Scientist: Which surface does this minibinder cover? Its target is a BrnT family toxin from Bdellovibrionales.

The target sequence is: MLVKTTLIDIDENNEKKLQKHGLTIEQIKKFFQSNPSYRRDDVHSEGKERFMAFGPFEEGFMFVAFTYRVKGKKLYYRPISARMARAKEIRKLYESIKN

The 81-residue starting binder is: MSMEELLEAVEEVVKEYFPGKELPKEEVRKLYELMKGKSFDESWKIAEKALRKYGFTPKDKEIMLQVFFLIYHAVKEEENQ

Structure prediction before any mutation:
């Protein structure tokens, strides 16, 4: 059974920003394949919807802000920023979900 | 994205993941109409429930999200015009 890989939109405009926190493009692509959690991020002044992908990755927890693009008939996720969470951020996240 | 383009895009995604299985075009049209005016969370619940009837399971979340986002995009594109 072939596993379809989510198409990720990377170009010179977002590549450097995405790797600013020590993550590689390969790691970010692998994260999207790891079946992460998703939610809508409603707080952006430019009016375009953004989304957050989050979940365990390697020995930590990754957050990726992204939007989607449709090119022709194909859907791409366009990552905006990506970082690994610190332990205290993970604790705060779980506390806010429980409440 | 036109309805014809949406139907073709969804067909391609489903055929690649489930060779020999189809999501009926009428179900895609139905989801498109049901998702109008719905929040992201409401839209996802509607789409996930419908897709499970056609053999998608939680292990297929990546492909279900691709189908969902294609439909969601088409709906939101219409709402912004």
């Amino acid at each position: 059974m072939l596993v379809k890989t989510t198409l990720i939109d990377i170009d010179e405009n977002n590549e450097k920003k995405l790797q600013k926190h020590g993550l590689t493009i390969e790691q970010i692509k692998k994260f999207f394949q790891s079946n992460p959690s998703y939610r809508r991020d409603d707080v952006h002044s430019e009016g375009k919807e953004r989304f957050m992908a989050f979940g365990p990755f390697e020995e930590g927890f990754m957050f990726v802000a992204f939007t989607y693009r449709v090119k022709g008939k194909k859907l791409y996720y366009r990552p905006i920023s990506a970082r690994m969470a610190r332990a205290k951020e993970i604790r705060k996240l779980y506390e806010s979900i429980k409440n | 994205m036109s309805m014809e383009e949406l139907l073709e895009a969804v067909e391609e995604v489903v055929k690649e993941y489930f060779p020999g299985k189809e999501l009926p075009k009428e179900e895609v049209r139905k989801l498109y109409e049901l998702m109008k005016g719905k929040s992201f969370d409401e839209s996802w619940k509607i789409a996930e429930k419908a897709l499970r009837k056609y053999g998608f399971t939680p292990k297929d979340k990546e492909i279900m999200l691709q189908v969902f986002f294609l439909i969601y995009h088409a709906v939101k594109e219409e709402e912004n015009q």

Colleague: Mostly a face of beta strands, where target Tyr38, Phe51, Tyr68, Val70, Leu75 and Tyr77 form a largely nonpolar patch bordered by charges. Binder helix 4 lies across it, helped by helices 1 and 3. All structures and binding outcomes here are computed, and none has been measured.

Scientist: Binder Glu8 forms a salt bridge with target Lys73, and binder His73 rests against target Tyr68 and Val70. E8T/H73V: keep or toss?

Colleague: Toss; predicted binding worsens sharply, and no reliable pose emerges. Threonine cannot make the salt bridge and valine has less reach than histidine, so either mutation could be responsible.

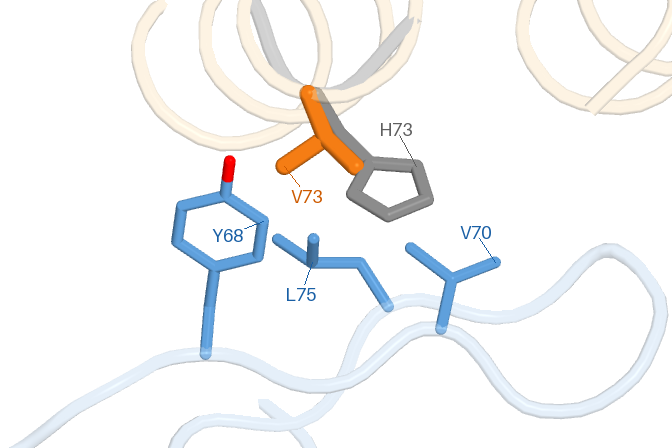
H73V is overlaid on the earlier pose near target Tyr68, Val70 and Leu75, with the old side chain gray, the new one orange and target residues blue. Here and below, any dashes link polar atoms that lie close in one sampled model; the description keeps to bonds found in a majority of the models.

Scientist: Binder Phe40 touches target Arg40 and Phe51, Glu62 hydrogen-bonds to target Thr6, and Phe69 sits among target Phe51, Tyr68, Leu75 and Tyr77. Is F40S/E62Q/F69Y likely to make the binder stickier?

Colleague: Yes, it is predicted to be far stickier, and becomes the best design so far. The pose shifts. Ser40 hydrogen-bonds to target Arg40 and Glu49, and Gln62 to target Tyr77 and the Met1 backbone. Tyr69 keeps much of the ring's packing and bonds to the target's Tyr68 backbone. Binder Asp41 and Trp44 also engage target Arg40. Better polar pairing probably helps, though no single mutation can take the credit.

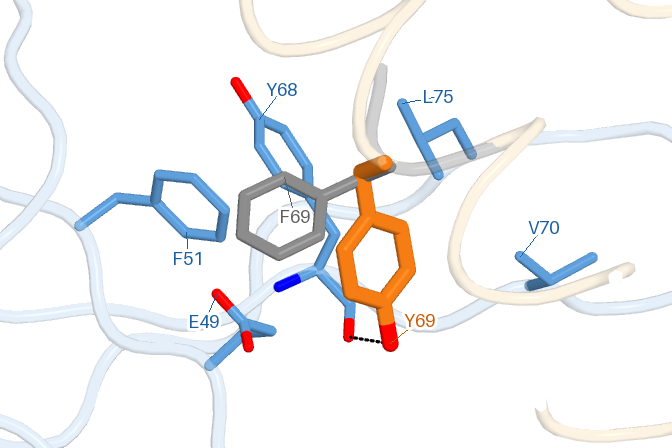
F69Y appears among target Glu49, Phe51, Tyr68, Val70 and Leu75, with the old binder overlaid on the new pose.

Scientist: Binder Ala9 grazes target Lys73, Tyr69 holds that central spot, and Leu70 meets target Leu75. What is the net effect of A9L/Y69F/L70M?

Colleague: A large predicted loss in binding, with no dependable pose. Removing the tyrosine hydroxyl may cost the backbone hydrogen bond, but the other two mutations could also disturb the fit.

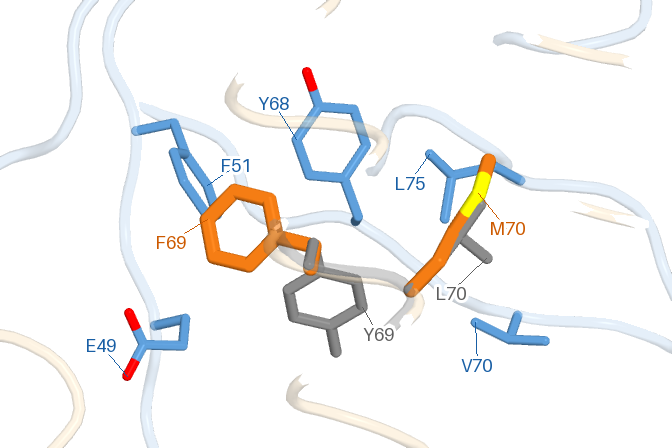
Y69F/L70M is overlaid on the earlier pose beside target Phe51, Tyr68 and Leu75.

Scientist: Binder Leu65, in helix 4, lies against target Tyr38, Arg39, Arg40 and Phe51. How does L65T stack up against the best design so far?

Colleague: Behind it in predicted binding. Thr65 touches target Phe51 and hydrogen-bonds to target Tyr68, but no longer reaches the other three residues. The new bond apparently does not repay the loss of leucine's broad nonpolar surface.

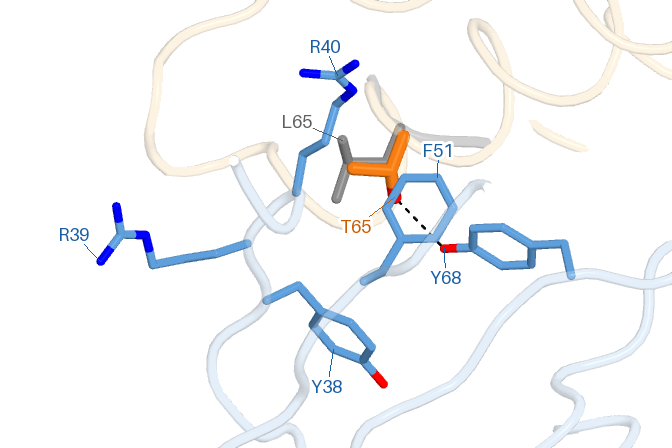
L65T is shown with target Tyr38, Arg39, Arg40, Phe51 and Tyr68.

Scientist: Binder Glu8 still pairs with target Lys73. Binder Gln66 hydrogen-bonds to target Tyr77 and, like Leu70, touches target Leu75. Frankly, is E8R/Q66K/L70M bad news?

Colleague: Yes, predicted binding suffers badly, and the binder's placement is uncertain. Two new positive charges near a lysine-rich part of the target suggest repulsion, although methionine may contribute too.

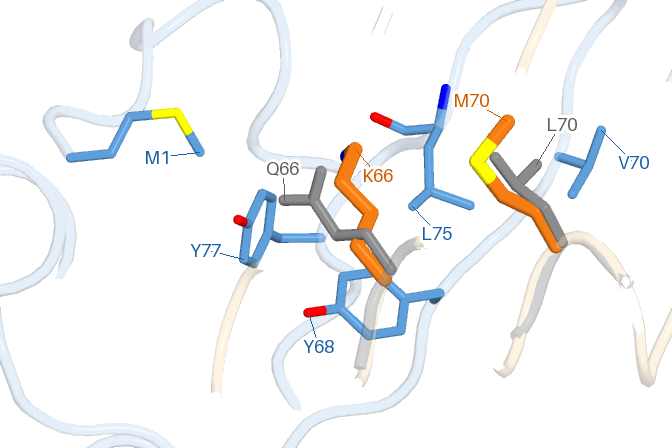
Q66K/L70M is overlaid on the earlier pose near target Tyr68, Leu75 and Tyr77.

Scientist: Binder Lys38, in a loop, has no lasting target contact, Leu65 spans target Tyr38 and Phe51, and Tyr72 leans on target Glu49. Keep or toss K38Y/L65K/Y72N?

Colleague: Toss; computed binding falls steeply, without a trustworthy pose. Burying a lysine charge in leucine's place is a plausible cause, but this variant doesn't isolate it.

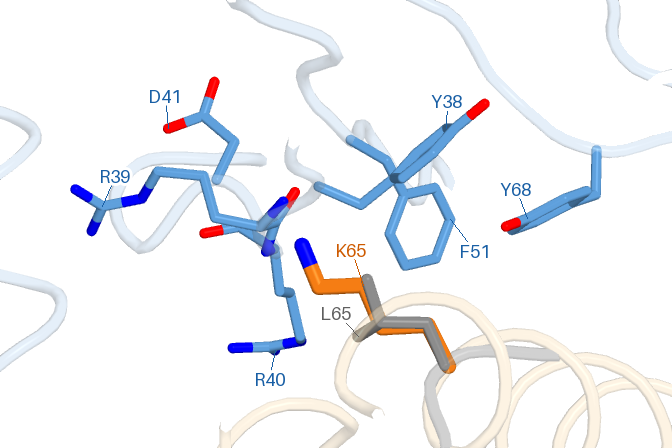
L65K is overlaid on the earlier pose beside target Tyr38, Arg40 and Phe51.

Scientist: Binder Glu16 brushes target Lys4, Leu70 contacts target Leu75, and His73 contacts target Val70. Would E16K/L70I/H73Y be stickier?

Colleague: No, it is predicted to be much less sticky, and no clear pose results. The new lysine could repel target Lys4, while isoleucine's branching or tyrosine's bulk could unsettle helix 4.

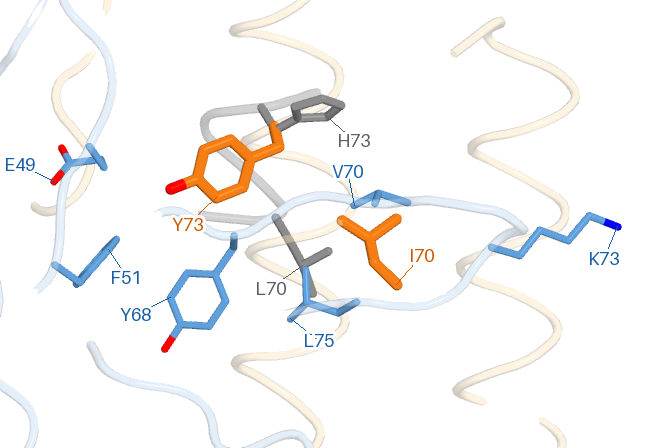
H73Y and L70I are shown near target Tyr68, Val70 and Leu75.

Scientist: The binder's own Met1 is modelled against target Val70. What is the net effect of M1T?

Colleague: A net loss in predicted binding. Threonine makes no persistent target contact, so a small nonpolar contact may be what is missing.

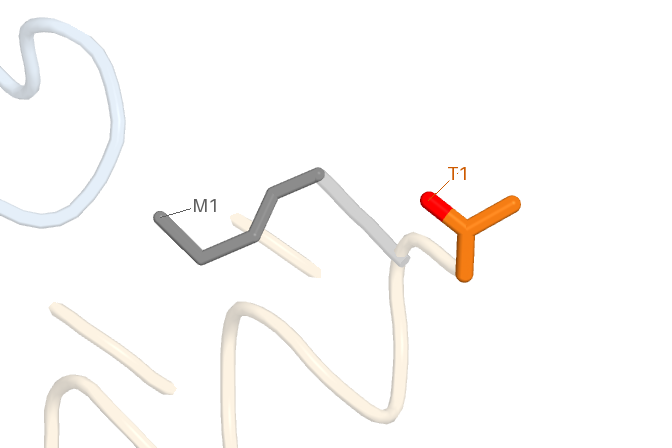
M1T is shown with the old binder overlaid on the new pose and no target residue close enough to draw.

Scientist: Binder Asp41, in helix 3, has a salt bridge to target Arg40. How does D41N compare with the best design so far?

Colleague: Ahead of it in predicted binding, so it is carried forward. Asn41 hydrogen-bonds to target Arg40, Glu46 and the Asp42 backbone. An amide can both donate and accept hydrogen bonds, and probably suits those acidic neighbors better than another negative charge.

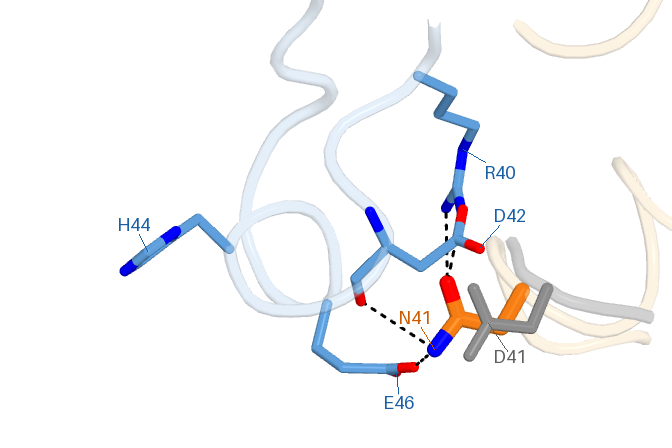
D41N is shown with target Arg40, Asp42, His44 and Glu46.

Scientist: Binder Arg52 only skims target Asn99, while Leu65 and Tyr69 cover the patch around target Phe51. Is R52K/L65A/Y69I bad news?

Colleague: Yes, modelled binding drops greatly, leaving no credible pose. Shrinking two central side chains together probably leaves the nonpolar patch poorly covered.

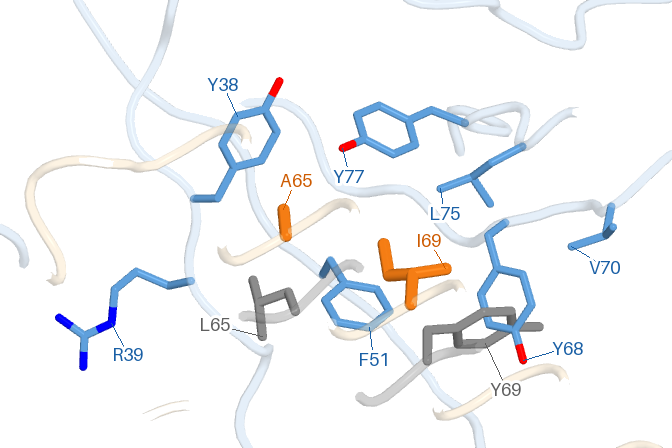
Y69I and L65A are shown against target Tyr38, Phe51, Tyr68 and Leu75.

Scientist: Binder Tyr17 touches target Met1, Leu65 reaches target Tyr38 through Arg40, and His73 meets target Val70. Y17F/L65H/H73R: keep or toss?

Colleague: Toss; predicted binding is far worse. In a shifted pose, Phe17 touches target Lys4, His65 hydrogen-bonds to target Tyr68, and Arg73 hardly reaches target Val70. Binder Ser40 loses its side-chain bonds to target Arg40 and Glu49, suggesting that changes elsewhere can pull helix 3 out of alignment.

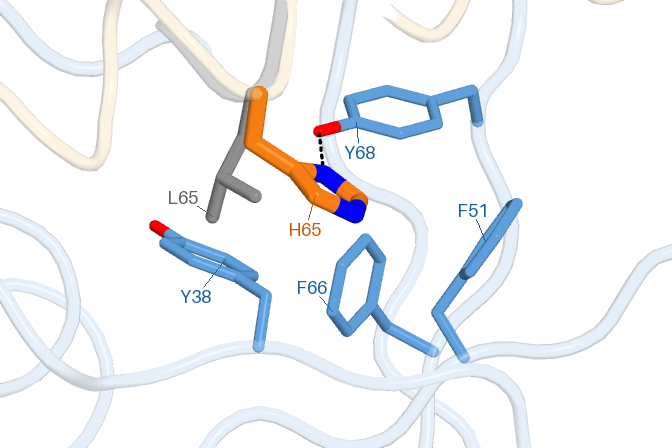
L65H appears near target Tyr38, Phe51 and Tyr68, with the old binder overlaid on the new pose.

Scientist: Binder Lys45, in helix 3, has no stable contact with the target. Is K45E likely to be stickier?

Colleague: No, it is expected to be less sticky. Glu45 makes no stable contact either. Several contacts with target Met1 disappear elsewhere, but the contacts don't clearly explain this result.

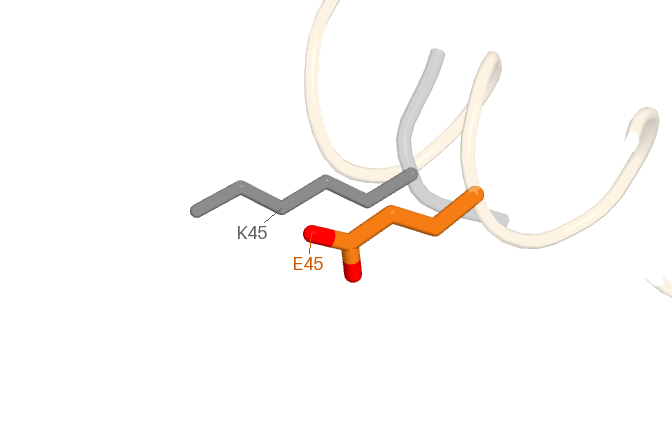
K45E is shown with no target residue close enough to draw.

Scientist: Binder Lys61, in helix 4, lies against target Tyr38. What is the net effect of K61Q?

Colleague: A computed loss in binding. Gln61 only grazes target Tyr38 and Arg39, while binder Glu16 and Tyr17 move from target Met1 to Lys4. Lysine's long, positively charged side chain may suit the aromatic ring better.

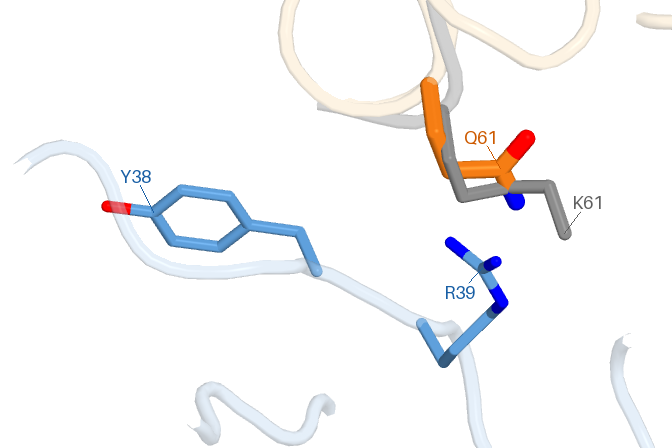
K61Q is shown beside target Tyr38 and Arg39.

Scientist: Binder Ser40 hydrogen-bonds to target Arg40, Glu49 and the Ser45 backbone. Lys61 meets target Tyr38, and Gln66 bonds to target Tyr77. How does S40L/K61M/Q66E stack up?

Colleague: Behind the best design so far, by prediction. Leu40 touches target Arg40 and Glu49 without hydrogen bonds, Met61 stays on target Tyr38, and Glu66 adds a salt bridge to target Lys4. Losing serine's bonds may outweigh that bridge, though the effects can't be separated.

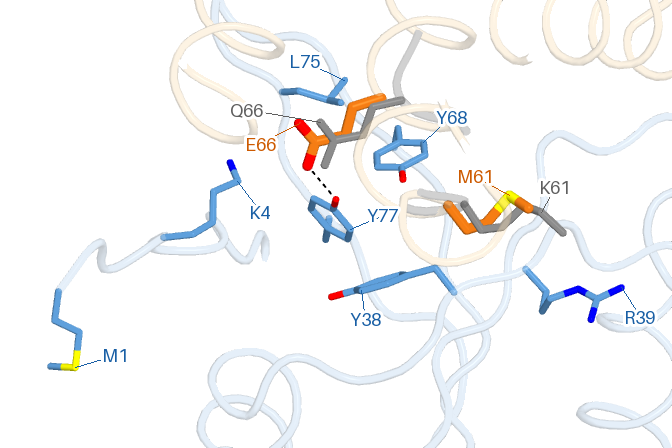
Q66E and K61M are shown with target Lys4, Tyr38 and Tyr77.

Scientist: Binder Tyr17 still rests on target Met1, and His73 on target Val70. Honestly, is Y17F/H73Y bad news?

Colleague: Yes, predicted binding suffers greatly. Phe17 has no regular target partner, and Tyr73 lies against target Glu49 and Tyr68, bonding to target Thr67. Binder Phe68 loses contact with target Phe51. The larger ring may disturb central packing, but Y17F could matter too.

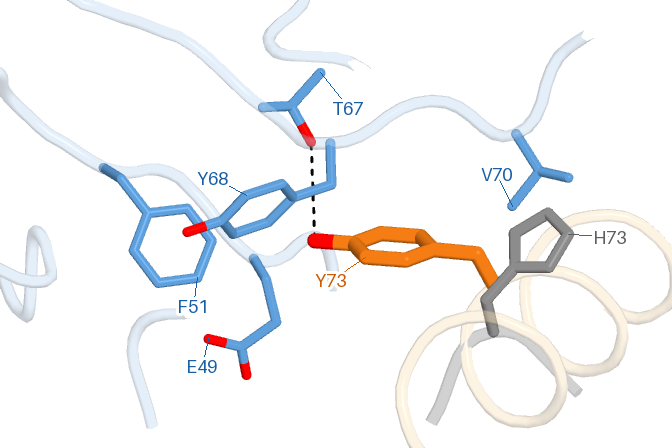
H73Y is shown among target Glu49, Phe51, Thr67, Tyr68 and Val70.

Scientist: Binder Ser39, in a loop, brushes target Glu46. Gln62 touches target Tyr38 and bonds to target Tyr77 and the Met1 backbone. Keep or toss S39N/Q62W?

Colleague: Toss; computed binding is much weaker, with no convincing pose. Tryptophan may be too bulky here and unable to reproduce glutamine's hydrogen bonds, while the loop mutation's share is unknown.

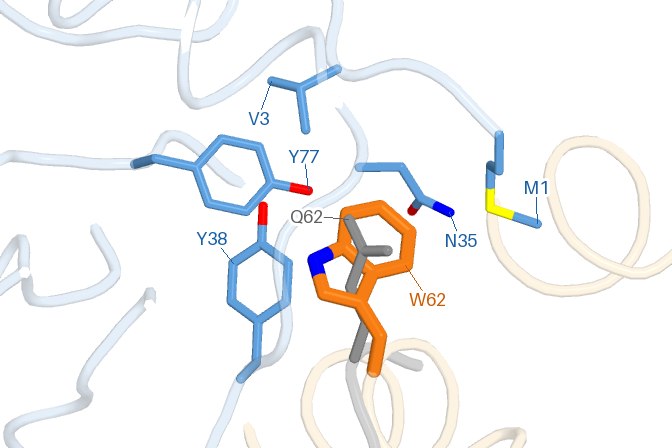
Q62W is shown near target Met1, Tyr38 and Tyr77.

Scientist: Binder Tyr54, in helix 3, has no consistent target contact. Gln66 lies against target Tyr68 and Leu75 and bonds to target Tyr77. Is Y54N/Q66E likely to be stickier?

Colleague: Yes, it is predicted to be stickier, and becomes the best design so far. Glu66 keeps those contacts and adds the salt bridge to target Lys4, while Asn54 has no steady partner. Contacts with target Met1 give way to ones with target Leu2 and Thr5. The bridge plausibly helps, but Q66E is not isolated, and it also occurs in the losing S40L/K61M/Q66E variant.

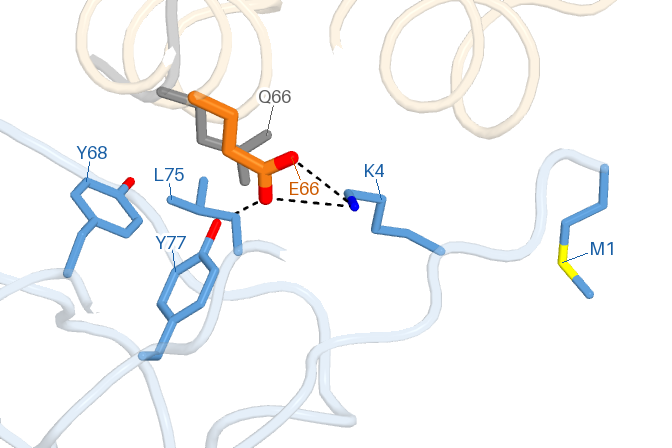
Q66E is shown with target Lys4, Tyr68, Leu75 and Tyr77.

Scientist: Binder Phe18, in a loop, makes no lasting target contact, and Lys61 remains on target Tyr38. What is the net effect of F18N/K61I?

Colleague: A large predicted loss in binding, with no reliable pose. Isoleucine may fit target Tyr38 poorly, or Phe18 may support the binder's own fold.

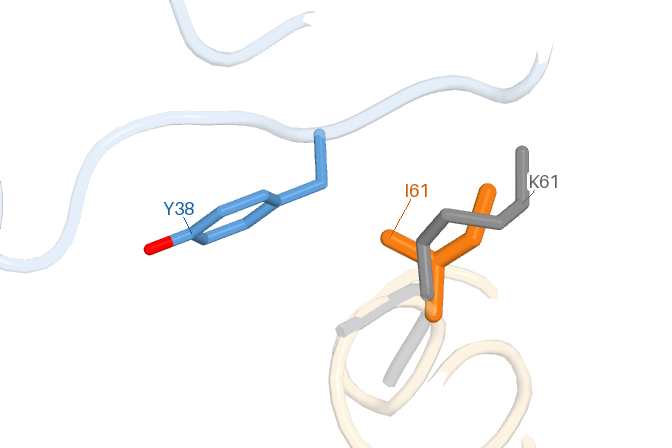
K61I is overlaid on the earlier pose beside target Tyr38.

Scientist: Which design is best overall?

Colleague: The one carrying F40S/D41N/Y54N/E62Q/Q66E/F69Y. It is predicted to bind far better than the start, with a confidently modelled interface.

Its sequence is: MSMEELLEAVEEVVKEYFPGKELPKEEVRKLYELMKGKSSNESWKIAEKALRKNGFTPKDKQIMLEVFYLIYHAVKEEENQ

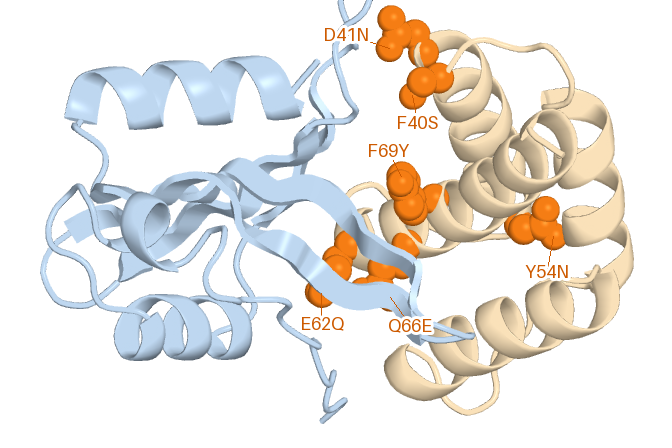
The whole final complex shows the target in pale blue and the binder in pale orange, with side chains that differ from the start as orange spheres.

Scientist: So what does this target want from a binder?

Colleague: The predictions favor a well-filled nonpolar center on helix 4: leucine at 65 against target Tyr38 and Phe51, and tyrosine at 69 among target Phe51, Tyr68, Val70 and Leu75. Binder Leu70 and His73 flank these, though their replacements all come with other mutations.

Around that center, they favor matched polar groups. Binder Ser40 and Asn41 offer neutral hydrogen-bonding partners to target Arg40 and its acidic neighbors. Binder Lys61 lies on target Tyr38, and Gln62 bonds to target Tyr77. Binder glutamates meet the target's lysines: Glu8 with Lys73, Glu12 with Lys74, and Glu16 and Glu66 with Lys4.

They disfavor small or polar residues at binder position 65, replacing Lys61, and combinations that put positive charges near those target lysines or bulkier side chains at binder positions 62 and 73. Even a position without target contacts can affect predicted binding, as K45E shows.